A small protein that has to grip this site faces two problems at once. Aromatic rings sit exposed on the surface and call for greasy, well-shaped partners, while lysines, an arginine and several polar side chains surround them and call for charge and hydrogen bonds. The target is an XRE family transcriptional regulator from Aquimarina, possibly a single domain of it; proteins of this family typically bind DNA through a helix-turn-helix. The binder is a minibinder of 69 residues. Everything here is computed, structures and outcomes alike: a model's judgement of the predicted interface, not a laboratory measurement, decides whether a variant counts as better or worse.

Target sequence: MGLPELAHAIRKELSVNEIKQAAKEFGLSHFYFTQKIKSIDTSRDDLLRAVECLLKVHNAKNDKIQELYTKFLKEYENKK

Starting binder sequence: MSKKDKILYEAADDIFVELYDKYPDRKEFEKAASELILEIKKISPKVFEKLVKDFKDHGYEFVEELKNN

The target's side of the site is mostly helical, with Phe31 and Tyr32 as its aromatic residues, His30, Thr34, Gln35 and Lys38 beside them, and Arg11 and Lys20 adding positive charge. The loop residues Leu28, Ser29 and Ser39 complete it. The starting binder, which is the first template, meets this surface with helix 1 (Asp13, Asp14, Phe16, Val17, Tyr20, Asp21), Phe29 on helix 2, helix 3 (Asp54, Phe55, His58) and Tyr60 in the loop that follows.

The first variant combines D13E and Y20F, both on helix 1. In the template, binder Asp13 hydrogen-bonds to the target's Ser29 and to the backbone of its His30 and Phe31, and also packs against Phe31. Binder Tyr20 lies against the target's Phe31, Gln35 and Lys38. Where D13E and Y20F are made, this binder's predicted affinity slips a long way, so the template stays. The model no longer places the binder with confidence, which leaves no new contacts to read. Glu keeps the charge of Asp but is longer, and it may not fit the same hydrogen bonds; the share owed to Y20F is unknown.

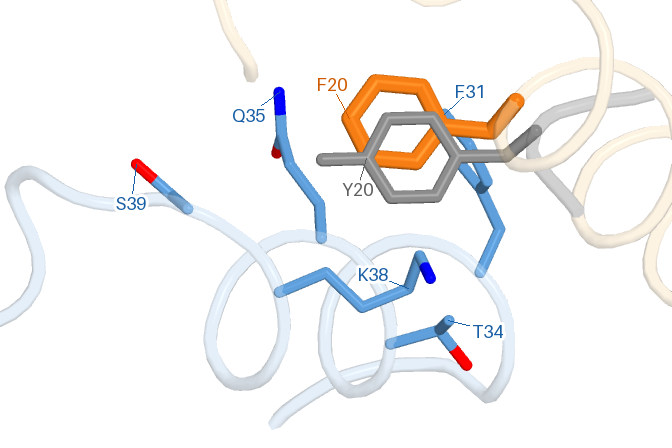
Y20F in close-up, with the old side chain in gray, the new one in orange and the target's residues, including Phe31, Gln35 and Lys38, in blue. Here and below, any dashes link polar atoms that lie close in one sampled model; a bond that most other predictions lack is treated as absent in the text.

The next variant moves to helix 3 with D54W and H58V. Both old residues, binder Asp54 and His58, pack on the target's Tyr32. For D54W with H58V, predicted binding deteriorates sharply versus the template, which is kept. No reliable placement comes out of the model, so the fate of the Tyr32 contacts can't be followed. One plausible cause is size, since Trp is far bulkier than Asp, but the two substitutions aren't separated.

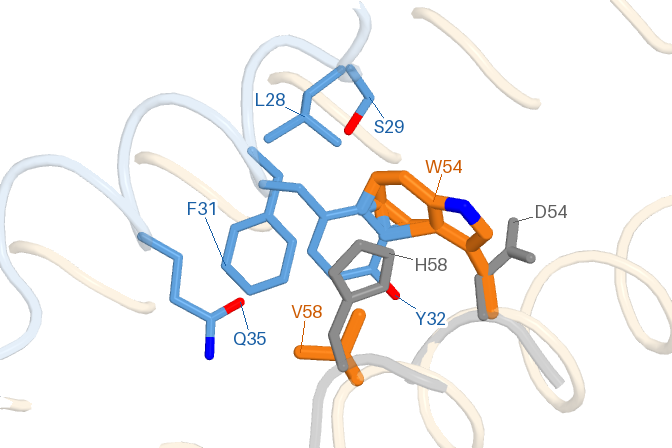
D54W and H58V in close-up, near the target's Tyr32, Phe31 and Gln35.

F55P and Y60V come together next. Binder Phe55, on helix 3, packs on the target's Phe31 and makes a backbone hydrogen bond to Tyr32. Binder Tyr60, in the loop, packs on the target's Phe31 and Gln35 and hydrogen-bonds to Gln35. The pair F55P and Y60V seems to diminish affinity severely, by the model's estimate, and the template carries on unchanged. The predicted complex is too uncertain to show what replaces those contacts. Proline is usually a poor fit inside a helix, and Val has neither the ring nor the hydroxyl of Tyr, so either change could contribute.

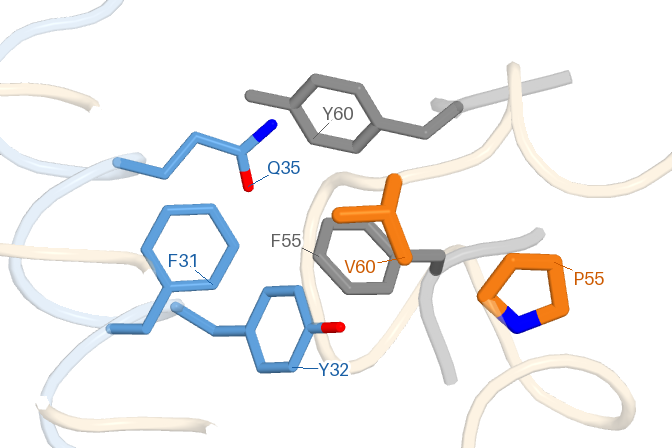
F55P and Y60V in close-up, with the variant laid onto the template's pose beside the target's Phe31, Tyr32 and Gln35.

Another variant carries Y20N, F55E and Y60W. It alters binder Tyr20, which packs on the target's Phe31, Gln35 and Lys38; binder Phe55, with its packing on Phe31 and backbone hydrogen bond to Tyr32; and binder Tyr60, which packs on Phe31 and Gln35 and hydrogen-bonds to Gln35. Adding Y20N, F55E and Y60W to the binder should make binding much weaker, according to the prediction, and the template remains in place. Again there is no trustworthy pose to inspect. Asn and Glu both put polar groups where aromatic rings had met the target's Phe31, a likely handicap, though the blame can't be divided among the three.

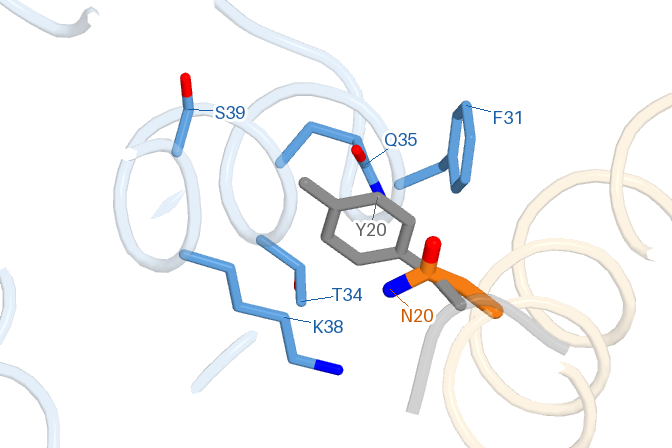
Y20N in close-up, with the target's Phe31, Thr34, Gln35 and Lys38 nearby.

Y60W returns in the following variant, now paired with F16L. Binder Phe16, on helix 1, packs on the target's Phe31, and binder Tyr60 has the Phe31 and Gln35 contacts already described. With F16L and Y60W, predicted binding improves, and this variant becomes the new template. Leu16 still packs on the target's Phe31, while Trp60 keeps both the packing on Phe31 and Gln35 and the hydrogen bond to Gln35. Elsewhere, binder Tyr20 gains a backbone hydrogen bond to the target's Lys38, and binder Phe55 now also packs on Tyr32. Trp probably suits position 60 because it is a large aromatic that can still hydrogen-bond, but the gain belongs to the pair.

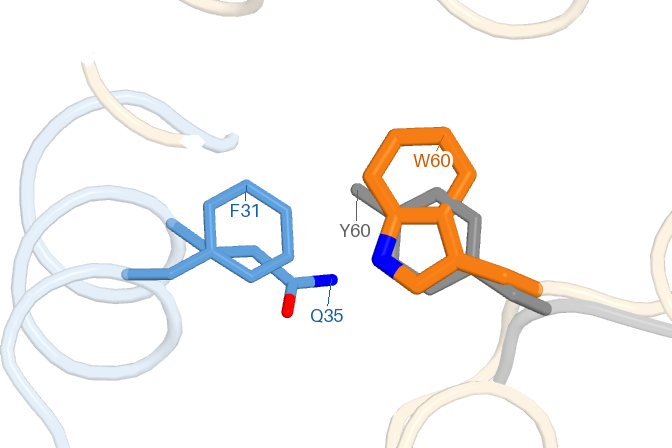
Y60W in close-up, against the target's Phe31 and Gln35.

D14V and F29L are tried on this template. Binder Asp14, on helix 1, forms a salt bridge with the target's Lys20 and a hydrogen bond to His30. Binder Phe29, on helix 2, packs on Phe31. Where D14V and F29L are made, this binder's modelled affinity slips far below the template's, and neither is carried forward. The model gives no dependable view of the new interface. Val has no charge to offer the target's Lys20, which is a reasonable suspect; Leu in place of the aromatic Phe29 may matter too.

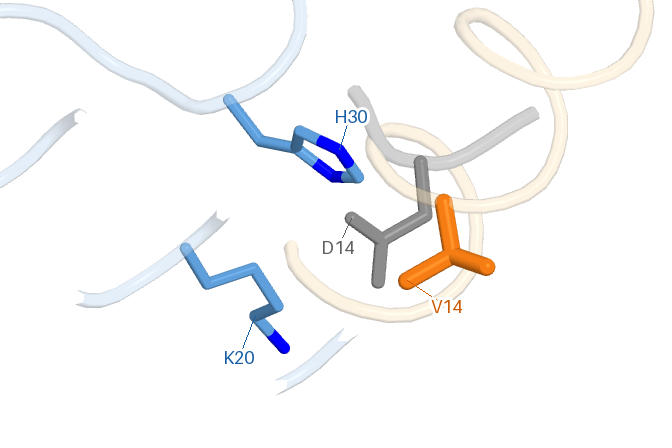
D14V in close-up, facing the target's Lys20 and His30.

I15S and L16W sit side by side on helix 1. Binder Ile15 has no steady contact with the target, whereas binder Leu16 packs on the target's Phe31. For I15S with L16W, predicted binding improves over the template, and the variant takes its place. Ser15 still makes no steady contact and Trp16 still packs on the target's Phe31, while binder Phe55 loses its packing on Tyr32. These contacts don't account for the gain, and nothing separates the two substitutions.

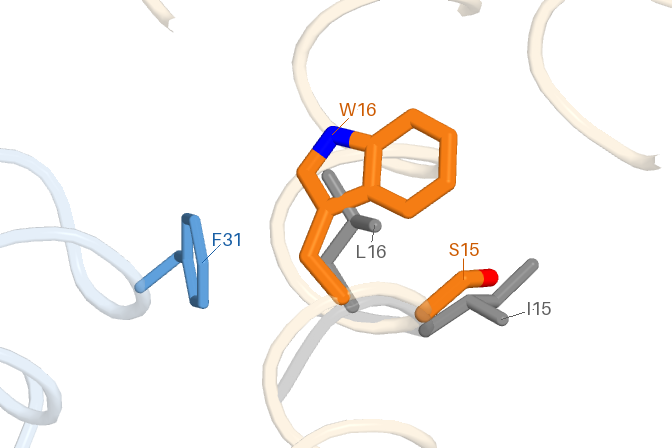
I15S and L16W in close-up, with the target's Phe31.

D13Y and D21E follow, also on helix 1. Binder Asp13 supplies the hydrogen bonds to the target's Ser29 and to the backbone of His30 and Phe31, besides packing on Phe31. Binder Asp21 forms salt bridges with the target's Arg11 and Lys38. The combination of D13Y and D21E seems to diminish affinity heavily, as far as the model can tell, so the template is retained. The binder's position is left unresolved. Tyr is bulkier than Asp and lacks its charge, which may upset the contacts around position 13. Glu21 keeps the charge on a longer side chain, and its own effect stays open.

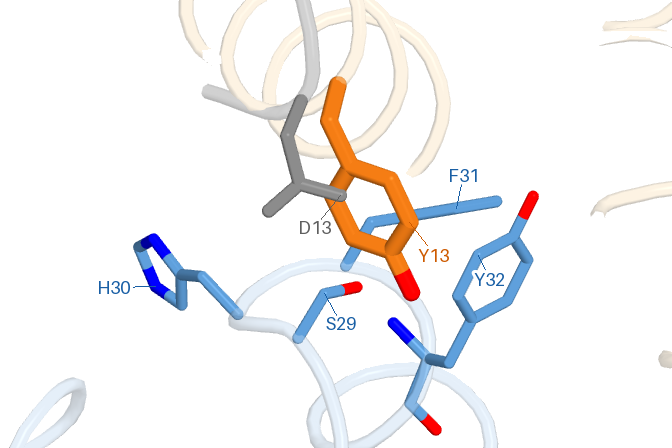
D13Y in close-up, with the variant laid onto the template's pose near the target's Ser29, His30 and Phe31.

The next variant holds Y9F, Y20H and H58I. Binder Tyr9 only grazes the target's Tyr32. Binder Tyr20 packs on the target's Phe31, Thr34, Gln35 and Lys38 and makes a backbone hydrogen bond to Lys38. Binder His58 packs on Tyr32 and makes a backbone hydrogen bond to Gln35. Adding Y9F, Y20H and H58I should make binding far weaker, the model predicts, and the template stands. What the new side chains touch can't be said with any confidence. His is smaller and more polar than Tyr, and so perhaps a poorer cover for the target's Phe31, but three changes share this result.

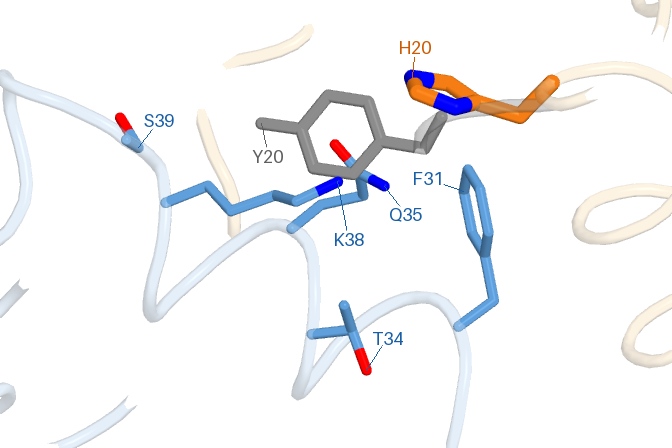
Y20H in close-up, with the target's Phe31, Thr34, Gln35 and Lys38.

D14N, V17Q and D54N all bring in neutral polar side chains. Binder Asp14 pairs with the target's Lys20 and hydrogen-bonds to His30. Binder Val17 packs on His30, Phe31 and Thr34, and binder Asp54 packs on Tyr32. With D14N, V17Q and D54N, predicted binding weakens greatly, and the template is kept. The model can't settle on an interface for the variant. Asn14 is close to Asp in size but has no charge for a salt bridge with the target's Lys20, and Gln17 is more polar than Val against Phe31; either might hurt.

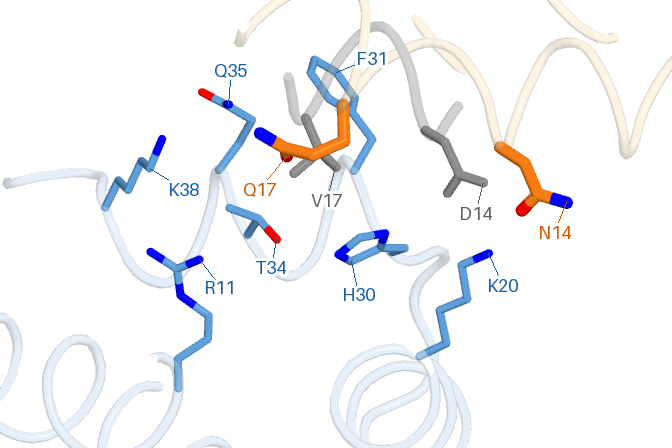
D14N and V17Q in close-up, near the target's Lys20, His30, Phe31 and Thr34.

Y20H appears again, this time with F29I. Binder Tyr20 has its packing on the target's Phe31, Thr34, Gln35 and Lys38 and its backbone hydrogen bond to Lys38, and binder Phe29 packs on Phe31 from helix 2. Where Y20H and F29I are made, this binder's computed affinity slips by a wide margin, leaving the template as it was. The resulting contacts are unknown, for want of a clear pose. Ile29 is greasy but not aromatic, so the loss of a ring near the target's Phe31 may count, alongside the change at Tyr20.

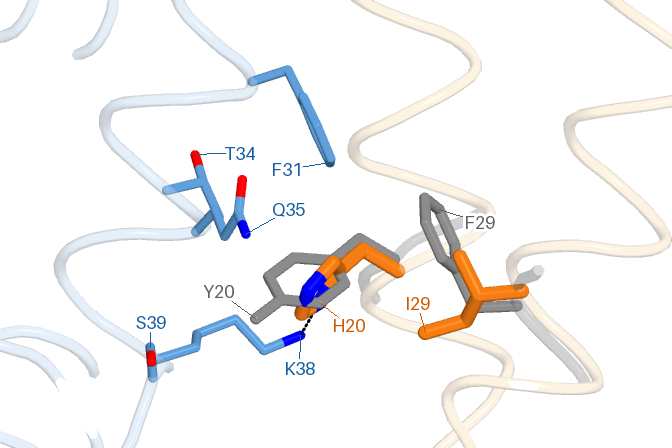
Y20H and F29I in close-up, around the target's Phe31, Gln35 and Lys38.

D13V, W16L and D21N make up another helix 1 variant. Binder Asp13 hydrogen-bonds to the target's Ser29 and to the backbone of His30 and Phe31, and packs on Phe31. Binder Trp16 packs on Phe31, and binder Asp21 forms salt bridges with Arg11 and Lys38. For D13V, W16L and D21N together, predicted binding deteriorates drastically versus the template, which carries on. No interface is predicted firmly enough to describe. Two negative charges disappear beside a positively charged part of the target, and that is the likeliest reason, though the substitutions aren't tested singly.

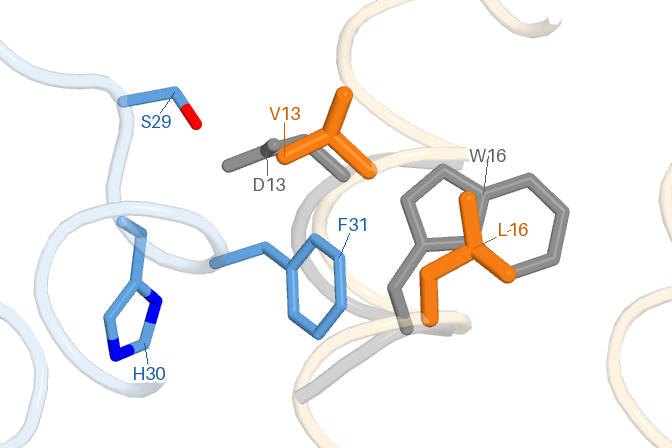
D13V and W16L in close-up, with the variant laid onto the template's pose by the target's Ser29, His30 and Phe31.

W16M, D54V and W60L are then combined. Binder Trp16 packs on the target's Phe31, binder Asp54 on Tyr32, and binder Trp60 on Phe31 and Gln35, with a hydrogen bond to Gln35. The trio W16M, D54V and W60L seems to diminish affinity strongly in the model, and the template doesn't change. Here the new contacts can be read. Met16 still packs on the target's Phe31 and Val54 on Tyr32, but Leu60 reaches only Phe31. The backbone hydrogen bonds from binder Phe55 to Tyr32 and from binder His58 to Gln35 also vanish. Leu has no side-chain group that can hydrogen-bond to the target's Gln35, which probably contributes.

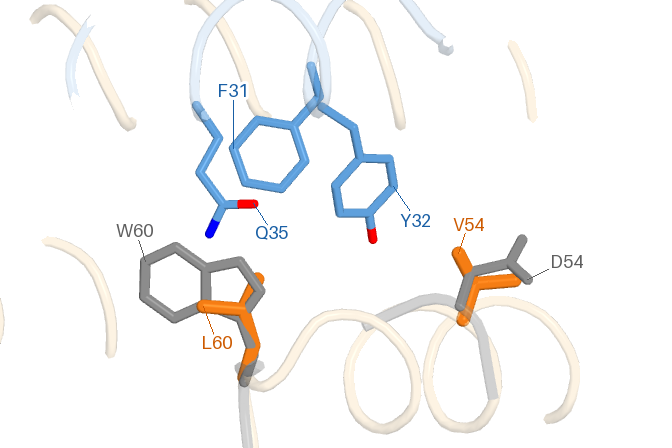
D54V and W60L in close-up, with the target's Phe31, Tyr32 and Gln35.

The following variant has E10D, W16L and F55A. Binder Glu10 makes no steady contact with the target. Binder Trp16 packs on the target's Phe31, and binder Phe55 packs on Phe31 and makes a backbone hydrogen bond to Tyr32. Adding E10D, W16L and F55A should make binding tighter, by the model's reckoning, and the variant becomes the template. Asp10 remains without a steady contact, and Leu16 packs on the target's Phe31. Ala55 gives up the packing on Phe31 but keeps the backbone hydrogen bond to Tyr32. The contacts listed don't explain why this is better, and the credit can't be assigned to any one change.

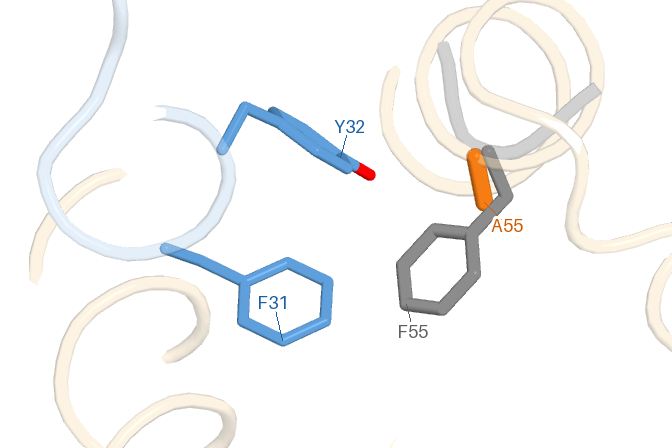
F55A in close-up, beside the target's Phe31 and Tyr32.

F29M and H58D are placed on that template. Binder Phe29 packs on the target's Phe31, and binder His58 packs on Tyr32 while its backbone hydrogen-bonds to Gln35. With F29M and H58D, predicted binding weakens severely, so both are dropped. The model offers no firm pose. Met29 is flexible and lacks a ring, and Asp58 puts a negative charge where His had packed on the target's Tyr32; one or both may be at fault.

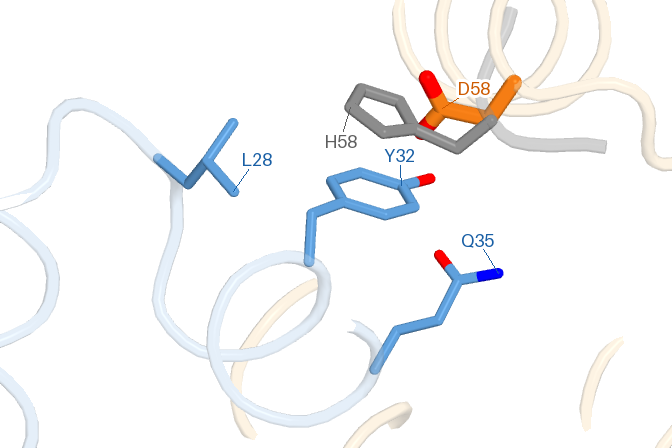
H58D in close-up, with the variant laid onto the template's pose near the target's Leu28, Tyr32 and Gln35.

D14N, D21A and L51V are combined in one more variant. Binder Asp14 packs on the target's Lys20, forms a salt bridge with it and hydrogen-bonds to His30. Binder Asp21 forms salt bridges with Arg11 and Lys38, and binder Leu51, on helix 3, has only a marginal contact with Tyr32. Where D14N, D21A and L51V are made, this binder's expected affinity slips dramatically, and the template holds. The new arrangement can't be made out. The removal of two negative charges facing the target's lysines and arginine is the likeliest cause, with L51V a smaller unknown.

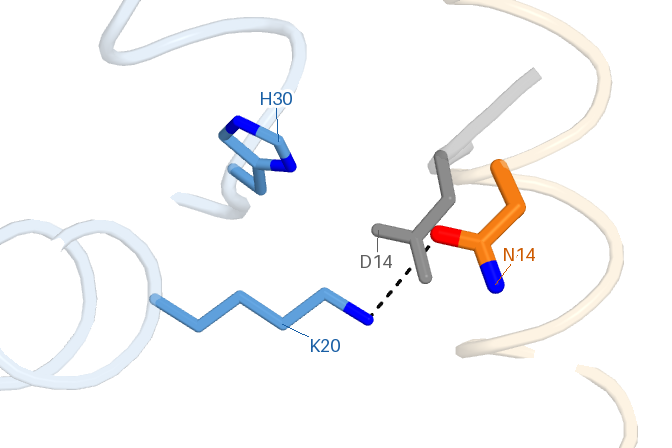
D14N in close-up, with the target's Lys20 and His30.

The best design overall is therefore the variant with E10D, W16L and F55A. Relative to the starting binder it carries E10D, I15S, F16L, F55A and Y60W, and its predicted binding is far better.

Final binder sequence: MSKKDKILYDAADDSLVELYDKYPDRKEFEKAASELILEIKKISPKVFEKLVKDAKDHGWEFVEELKNN

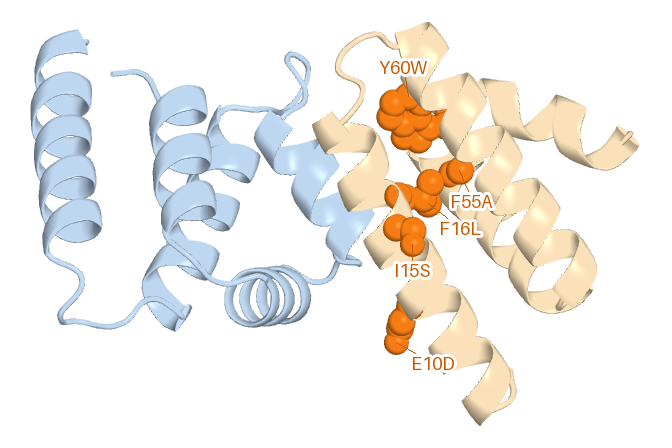
The whole final complex, with the target in pale blue, the binder in pale orange and the side chains that differ from the start as orange spheres.

What this target wants, as far as the predictions go, is a binder that covers Phe31 and Tyr32 while keeping negative charge next to the basic residues. On helix 1, they favor Asp at binder positions 13, 14 and 21, where it serves the target's Ser29 and the backbone of His30 and Phe31, then Lys20 and His30, and then Arg11 and Lys38. Every replacement tried there coincides with a large predicted loss, including the longer Glu at 13 and 21, but always alongside other changes. Tyr20 and Phe29 follow the same pattern, which makes aromatic side chains the safer choice opposite the target's Phe31; Val17 is best left greasy.

Other positions are more forgiving. Position 16 accepts Phe, Leu or Trp against the target's Phe31. Position 55 does well with a small Ala that keeps its backbone hydrogen bond to Tyr32, while Pro and Glu appear only in variants that fare badly. At position 60, Trp is the favored side chain; Val and Leu are both found in much weaker predictions. Asp54 and His58, which pack on the target's Tyr32, are best kept, since no replacement tried at either comes with a gain. The things to avoid are loss of negative charge near the target's Arg11, Lys20 and Lys38, and loss of aromatic rings around its Phe31 at positions 20, 29 and 60. Because nearly every result comes from substitutions made together, these are leanings to test one change at a time, not settled rules.